The site on this DUF192 domain-containing protein, from Idiomarina, posed a problem of mixed chemistry. Built mostly from loops and short stretches of helix, it set small nonpolar side chains, prolines and aromatic rings among serines, exposed backbone groups and an arginine. A binder had to cover the oily patches without leaving the polar groups stranded, away from both water and a partner.

Target sequence: MKKLMLLGVASAFSFSALAQQWSVPAPQDFDQGYVCLDGVDQPIQVEFADSVAQQARGLMQRTELGEYSGMLFRYPNQRPGGSGFWMYQTLIPLDIAYLAKDGSIVKTFTMMPCGSDDPRQCRSYAPGKPYHDVLELNAGFLAKHDIRIGDHVRVNPPLNDNEQCHNN

Starting design, an 86-residue minibinder: MTVEERLELLEEVKEKAEALGTEVEFGEEGIDGYYLDSEVEVVGNEVFIDAFAYDGDDVSLALAELLVIYNLETDVIFYRFVEFEN

Backbone model:
């Protein structure tokens, strides 16, 4: 107390601890492209999360996501089915599709914001099956378009003359 | 970053995580034999680690995941540790 706490106590006390209690990964730059999802004519504009830093940041702190916008997480190797996504510092509800290497959907969830600043209290939405990539969208998108397990996601496929997906 | 540098950083992060009261088991000699396979990236003053603990060297036996973000300037560790169920 009587050492230099007199000089810095107010500035270094609970406020500094609260400000750093649970950090958010730094903002990242993302490459952009699009995906076509079976049964959806309009291409979905995606940001690619390819690096660990990009994937750790994900869609954290976003206050909105365009109706036909999302993030595609791409991994170099297959991921264990226990490795689930979470909604720490994620401010909007999301739909998630876990993808096999061929782009087929193997599991989906609708995920709600964690609501806690303590990351240890955030749910893990694990697919329970191995997966290779992950697509995140606005919550309700998959249901609106009747998207089901087994539907495919294709990355940057050729579009038709109207800039729409070829839904064969 | 070299393999040796990654391993040294991972051990430092393990020690700091353990000091924070987190149970992080990275293999010991014996029956369970643990191995940590990780991706490490440095962006500015932040170190990003996505690491898996295994029962032996078999990826199909993954036991847990540890995501770590370590700030080299502030010495603050953020982490997420999840044990897999099966």

All structures and binding effects described here were computed, not measured, and could be mistaken. A script chose the changes, and each mutant was built on the best design so far and compared with it.

## Mutant 1: F84L

The binder's F84, in a loop, lay against the target's P80, G82 and S83. As a variant of the starting design, F84L was predicted to be a weaker binder. The mutant could not be placed reliably on the target, so its contacts were unknown. A flat ring can cover proline and glycine-containing backbone broadly, and the smaller, branched leucine may have done this less well. F84 stayed.

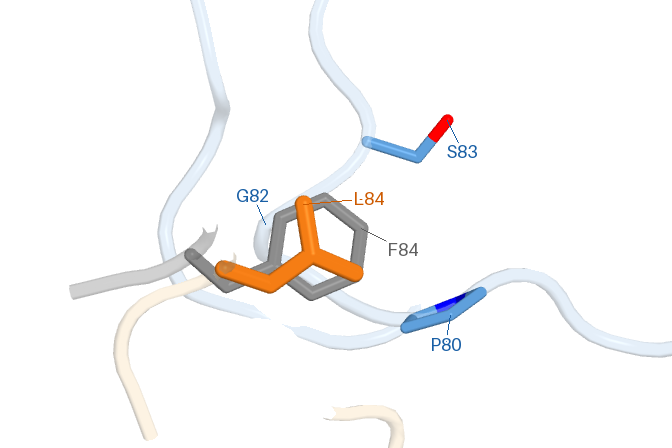
F84L laid onto the earlier design's pose beside target P80, G82 and S83, with the old side chain gray, the new one orange and the target's residues blue. Each close-up shows one of several predicted models, with close polar atoms joined by dashes; the text follows the consensus of the predictions, so the two can differ.

## Mutant 2: F48W

F48, on the binder's third strand, rested on the target's helical V52, A53 and A56. Predicted binding after F48W was far worse than that of the starting design. No dependable binding arrangement emerged. Small side chains on a helix offer a shallow surface with little give, and tryptophan's double ring was plausibly too bulky there. The change was dropped.

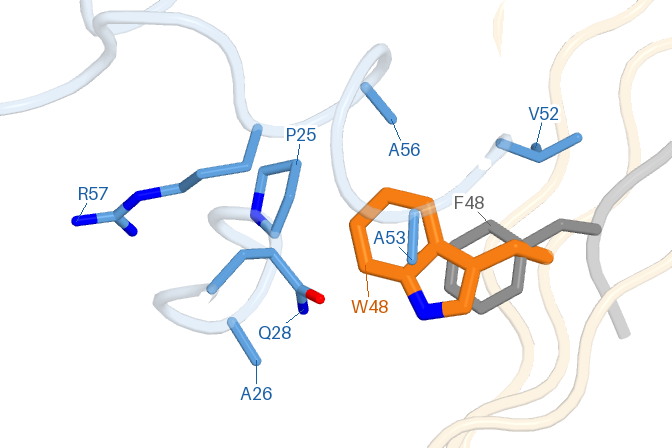
F48W with target P25, A26, Q28, V52, A53, A56 and R57.

## Mutant 3: L20K

The binder's L20 sat in a loop and had no consistent contact with the target. Variant L20K brought a large gain in predicted affinity. The lysine made no lasting contact either, although the binder settled into a different position. The contacts did not explain the gain; an indirect effect on the binder's fold or surface charge was one possibility. L20K became the best design so far.

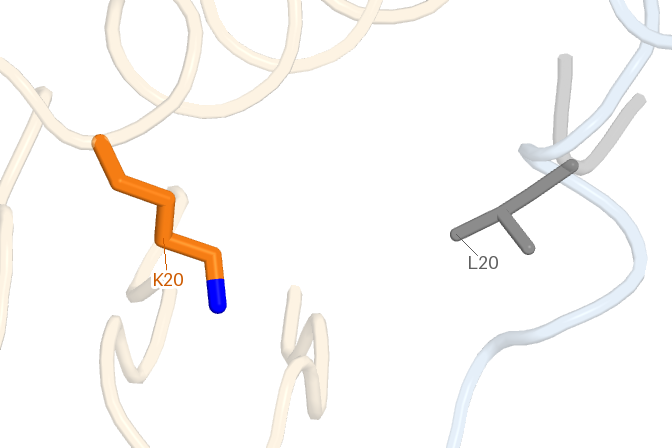
L20K, with the old binder laid onto the new pose and no target residue near enough to draw.

## Mutant 4: E39R

E39, on the binder's second strand, leaned on the target's V52. With E39R in place, the binder appeared to match the best design so far in computed affinity. The arginine kept V52, reached the target's P76 and hydrogen-bonded to its Q55, while the binder's E41 gained packing on target S51. However, the new positive charge lay near the target's R79, and repulsion may have cancelled the benefit of the added contacts. E39 was kept.

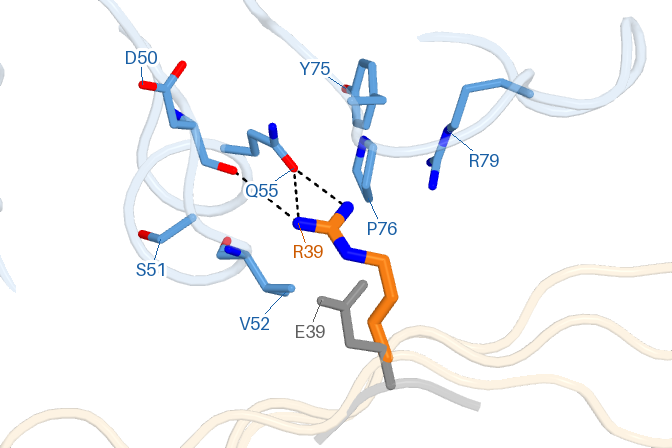
E39R with target residues including V52, Q55, P76 and R79.

## Mutant 5: E39I/R80I

This mutant paired another replacement of the binder's E39, the neighbor of target V52, with a change on the fifth strand. There the binder's R80 lay on the target's W86 and hydrogen-bonded to its S124 and the backbone of its G84. Predicted affinity for E39I/R80I was greatly diminished versus the best design so far.

I39 still touched V52, and I80 met the target's W86 and P119, but both of the arginine's hydrogen bonds were gone. The binder also shifted, and its F78 left target Y88. The lost bonds were a plausible cause, though this mutant alone could not separate the two changes. Neither was kept.

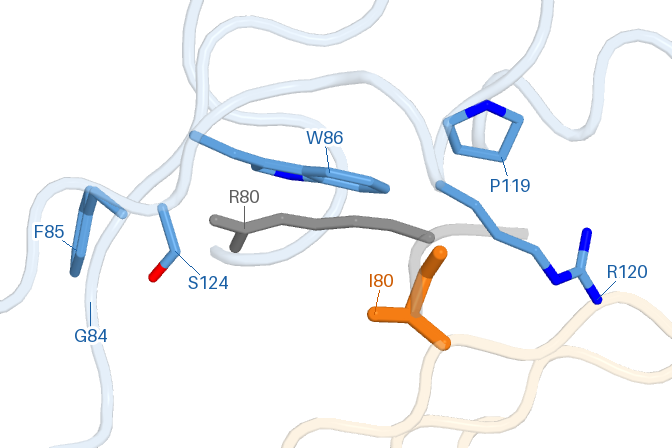
R80I with target residues including G84, W86, P119 and S124.

## Mutant 6: E46K

The binder's E46, on the third strand, formed a hydrogen bond with the backbone of the target's A26. The E46K mutant was modelled as a much weaker binder than the best design so far, and its placement on the target was uncertain. A carboxylate can accept a hydrogen bond from a backbone NH, whereas lysine's charged tip can only donate, so the swap probably removed an anchor. E46 remained.

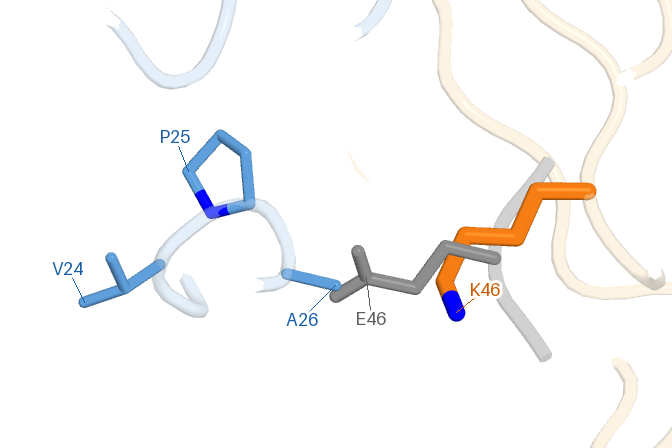
E46K with target V24, P25 and A26.

## Mutant 7: V82Y/F84K

The binder's V82, on the fifth strand, only grazed the target's G82 and S124, while its F84 covered target P80, G82 and S83. Computed binding after V82Y/F84K was far worse than that of the best design so far. No trustworthy pose was found. Losing the ring at position 84 fitted the earlier result with leucine, but tyrosine might also have crowded the interface. Both changes were discarded.

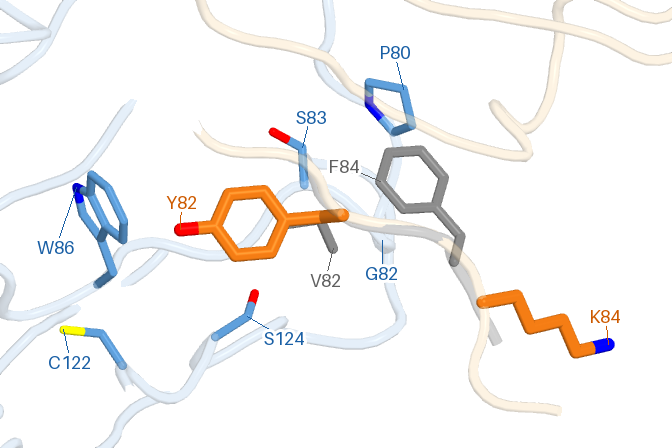
V82Y/F84K laid onto the earlier design's pose, with target residues including P80, G82, S83 and S124.

## Mutant 8: E46F/F78L

Here the binder's E46, bonded to the backbone of target A26, changed along with F78, a fifth-strand residue nestled among the target's W22, W86, Y88 and P119. Variant E46F/F78L showed a loss in predicted affinity.

F46 packed against target W22 and A26 but could not form the hydrogen bond. L78 retained only Y88, and the binder's F48 lost touch with target V52. The new nonpolar contacts apparently did not repay these losses, although neither change could be blamed alone. The pair was set aside.

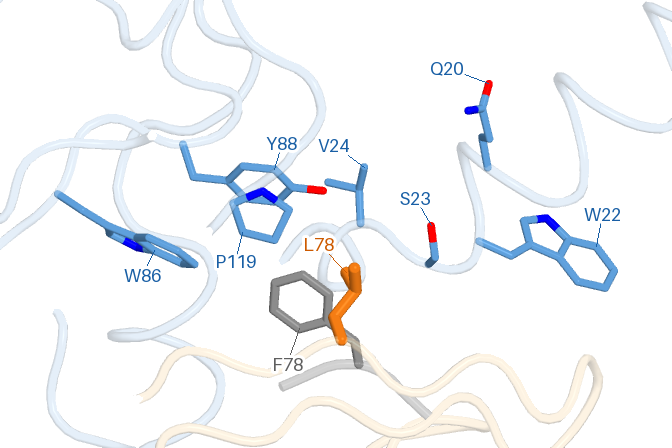
F78L with target residues including W22, W86, Y88 and P119.

## Mutant 9: R80I

The binder's R80, which touched target W86 and bonded to G84 and S124, was now changed by itself. With R80I in place, the binder was predicted to underperform the best design so far by a wide margin. Isoleucine again contacted W86 and P119 and made no hydrogen bonds. This change was thus enough for a large loss without E39I, suggesting that nonpolar packing could not replace arginine's polar tip. R80 was retained.

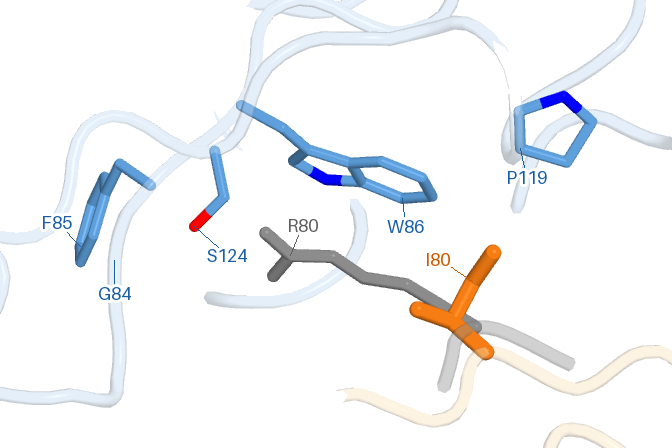
R80I with target G84, F85, W86, P119 and S124.

## Mutant 10: D50F

D50, on the binder's third strand, formed a salt bridge with the target's R79. Predicted affinity for D50F improved over the best design so far. The phenylalanine packed against that same arginine, the binder's L67 gained contact with target A56, and its E65 packed on target S83. Meanwhile E65 lost its own salt bridge to R79, and the binder's R80 lost its bond to target S124.

Exposed salt bridges often contribute little, because water competes for both charges. An aromatic ring can instead shelter arginine's long side chain and interact with its flat, charged end, which may have been the better bargain. D50F was carried forward alongside L20K.

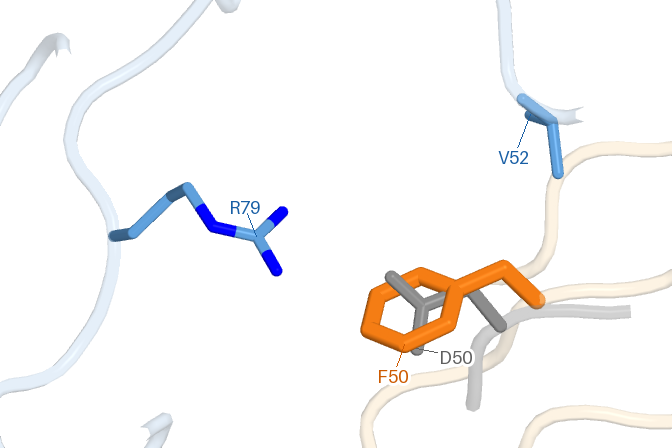
D50F with target V52 and R79.

## Mutant 11: E39R

The binder's E39, still against target V52, was changed to arginine again, now with F50 present. This time E39R was predicted to be a weaker binder than the best design so far.

R39 again touched V52 and approached the target's R79, but without the earlier contacts to Q55 and P76. The binder's E41 traded its hydrogen bond to target S51 for packing, and its L67 left target A56. With the acidic D50 gone and fewer compensating contacts, the repulsion may have mattered more, a reminder that a change's effect can depend on its neighbors. E39 stayed.

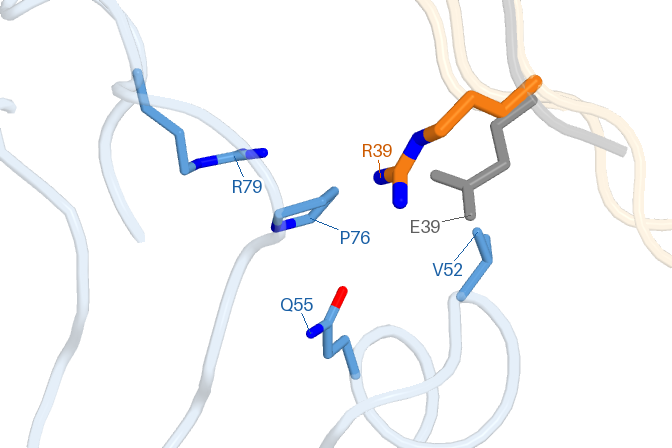
E39R with target V52, Q55, P76 and R79.

## Mutant 12: F78Y

In the current design, the binder's F78 sat against the target's W86, Y88 and P119. Modelled binding after F78Y was worse than that of the best design so far. The pose moved, and the tyrosine lay instead on target Q21, W22 and S23. The binder's R80 lost its bond to target G84, and the backbone of its Y79 lost one to target Q20. The added hydroxyl may have lacked room or a partner in the largely nonpolar cluster. The change was not adopted.

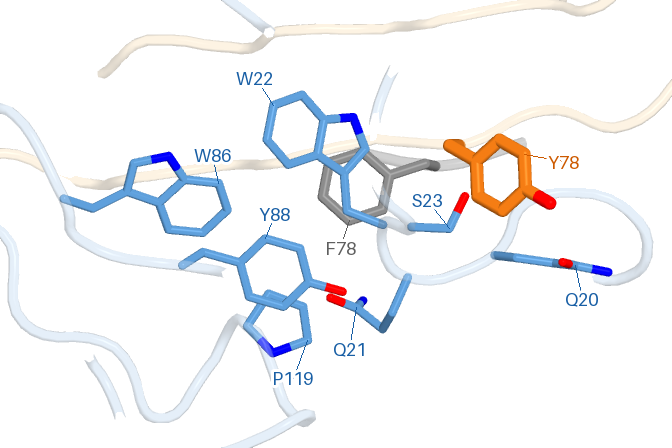
F78Y with target residues including Q21, W22, S23, W86, Y88 and P119.

## Mutant 13: E41W

E41, on the binder's second strand, hydrogen-bonded to the target's S51 and to the backbone of V52 and A53. Variant E41W gave a large loss in expected affinity, and no convincing complex was obtained. The first turn of a helix exposes backbone NH groups that a carboxylate can cap. Tryptophan could not accept those bonds, and its bulk probably added to the trouble. E41 was kept.

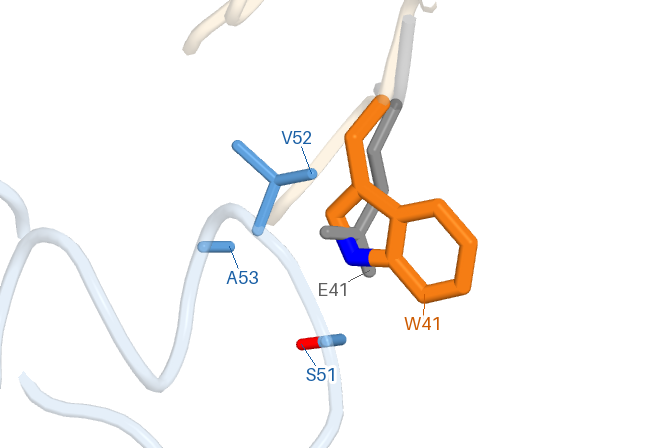
E41W laid onto the earlier design's pose, with target S51, V52 and A53.

## Mutant 14: D37E/F52L

The binder's D37, on the second strand, made no regular target contact, while its F52, on the third, touched target R79, P80 and S83. With D37E/F52L in place, the binder was predicted to outbind the best design so far.

E37 just brushed the target's N77, and L52 kept only P80, so the contacts offered no clear explanation. A smaller residue might have eased crowding beside the binder's F50, but neither change was tested alone. Both were carried forward.

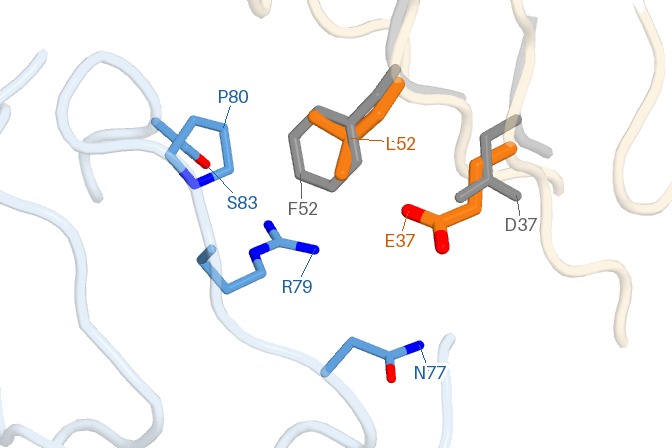
D37E/F52L with target N77, R79, P80 and S83.

## Mutant 15: R80H

The binder's R80 still lay on target W86 and bonded to the backbone of G84. Computed affinity for R80H was diminished versus the best design so far. Histidine kept W86 but lost the hydrogen bond, and the binder shifted, bringing its E5 and L9 against target F15. Like isoleucine, histidine probably could not supply a hydrogen bond donor at arginine's reach. The change was dropped.

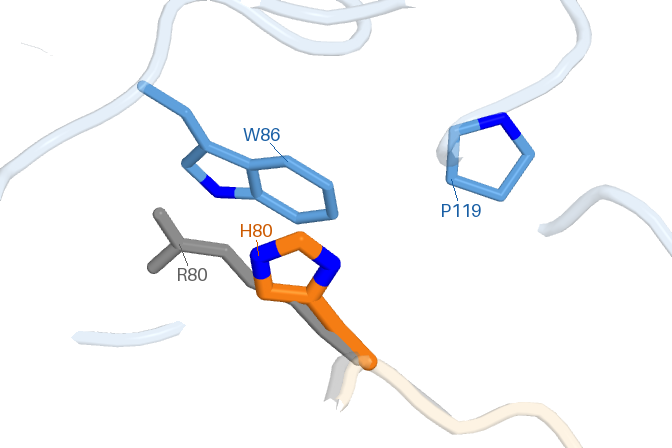
R80H, with the old binder laid onto the new pose, beside target W86 and P119.

## The final design

The best design overall carried L20K, D37E, D50F and F52L, and was predicted to bind far better than the start. Its interface was modelled with confidence, and the salt bridge between binder E65 and target R79 was present again.

Final sequence: MTVEERLELLEEVKEKAEAKGTEVEFGEEGIDGYYLESEVEVVGNEVFIFALAYDGDDVSLALAELLVIYNLETDVIFYRFVEFEN

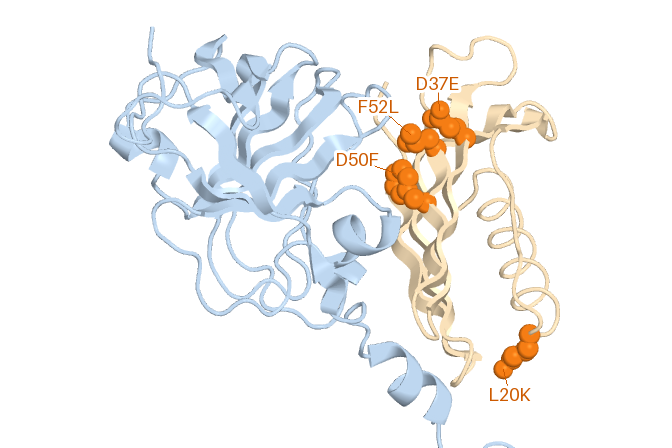
The whole final complex, with the target pale blue, the binder pale orange and the side chains that differ from the start shown as orange spheres.

## What this target wanted

The predictions favored polar side chains able to reach the target's backbone: glutamate at binder position 41 for S51, V52 and A53, glutamate at 46 for A26, and arginine at 80 for G84. Between these anchors they favored phenylalanine: at binder position 48 on the target's V52, A53 and A56, at 78 among W86, Y88 and P119, and at 84 over P80, G82 and S83.

Against the target's R79, phenylalanine at binder position 50 was preferred to aspartate. Lysine at 20 was favored for reasons the contacts did not reveal, and E37 and L52 only as a pair. The predictions argued against removing the backbone anchors, enlarging the ring at 48, adding a hydroxyl at 78, giving up the ring at 84, or placing a positive charge at 39, near the target's R79, once F50 was present.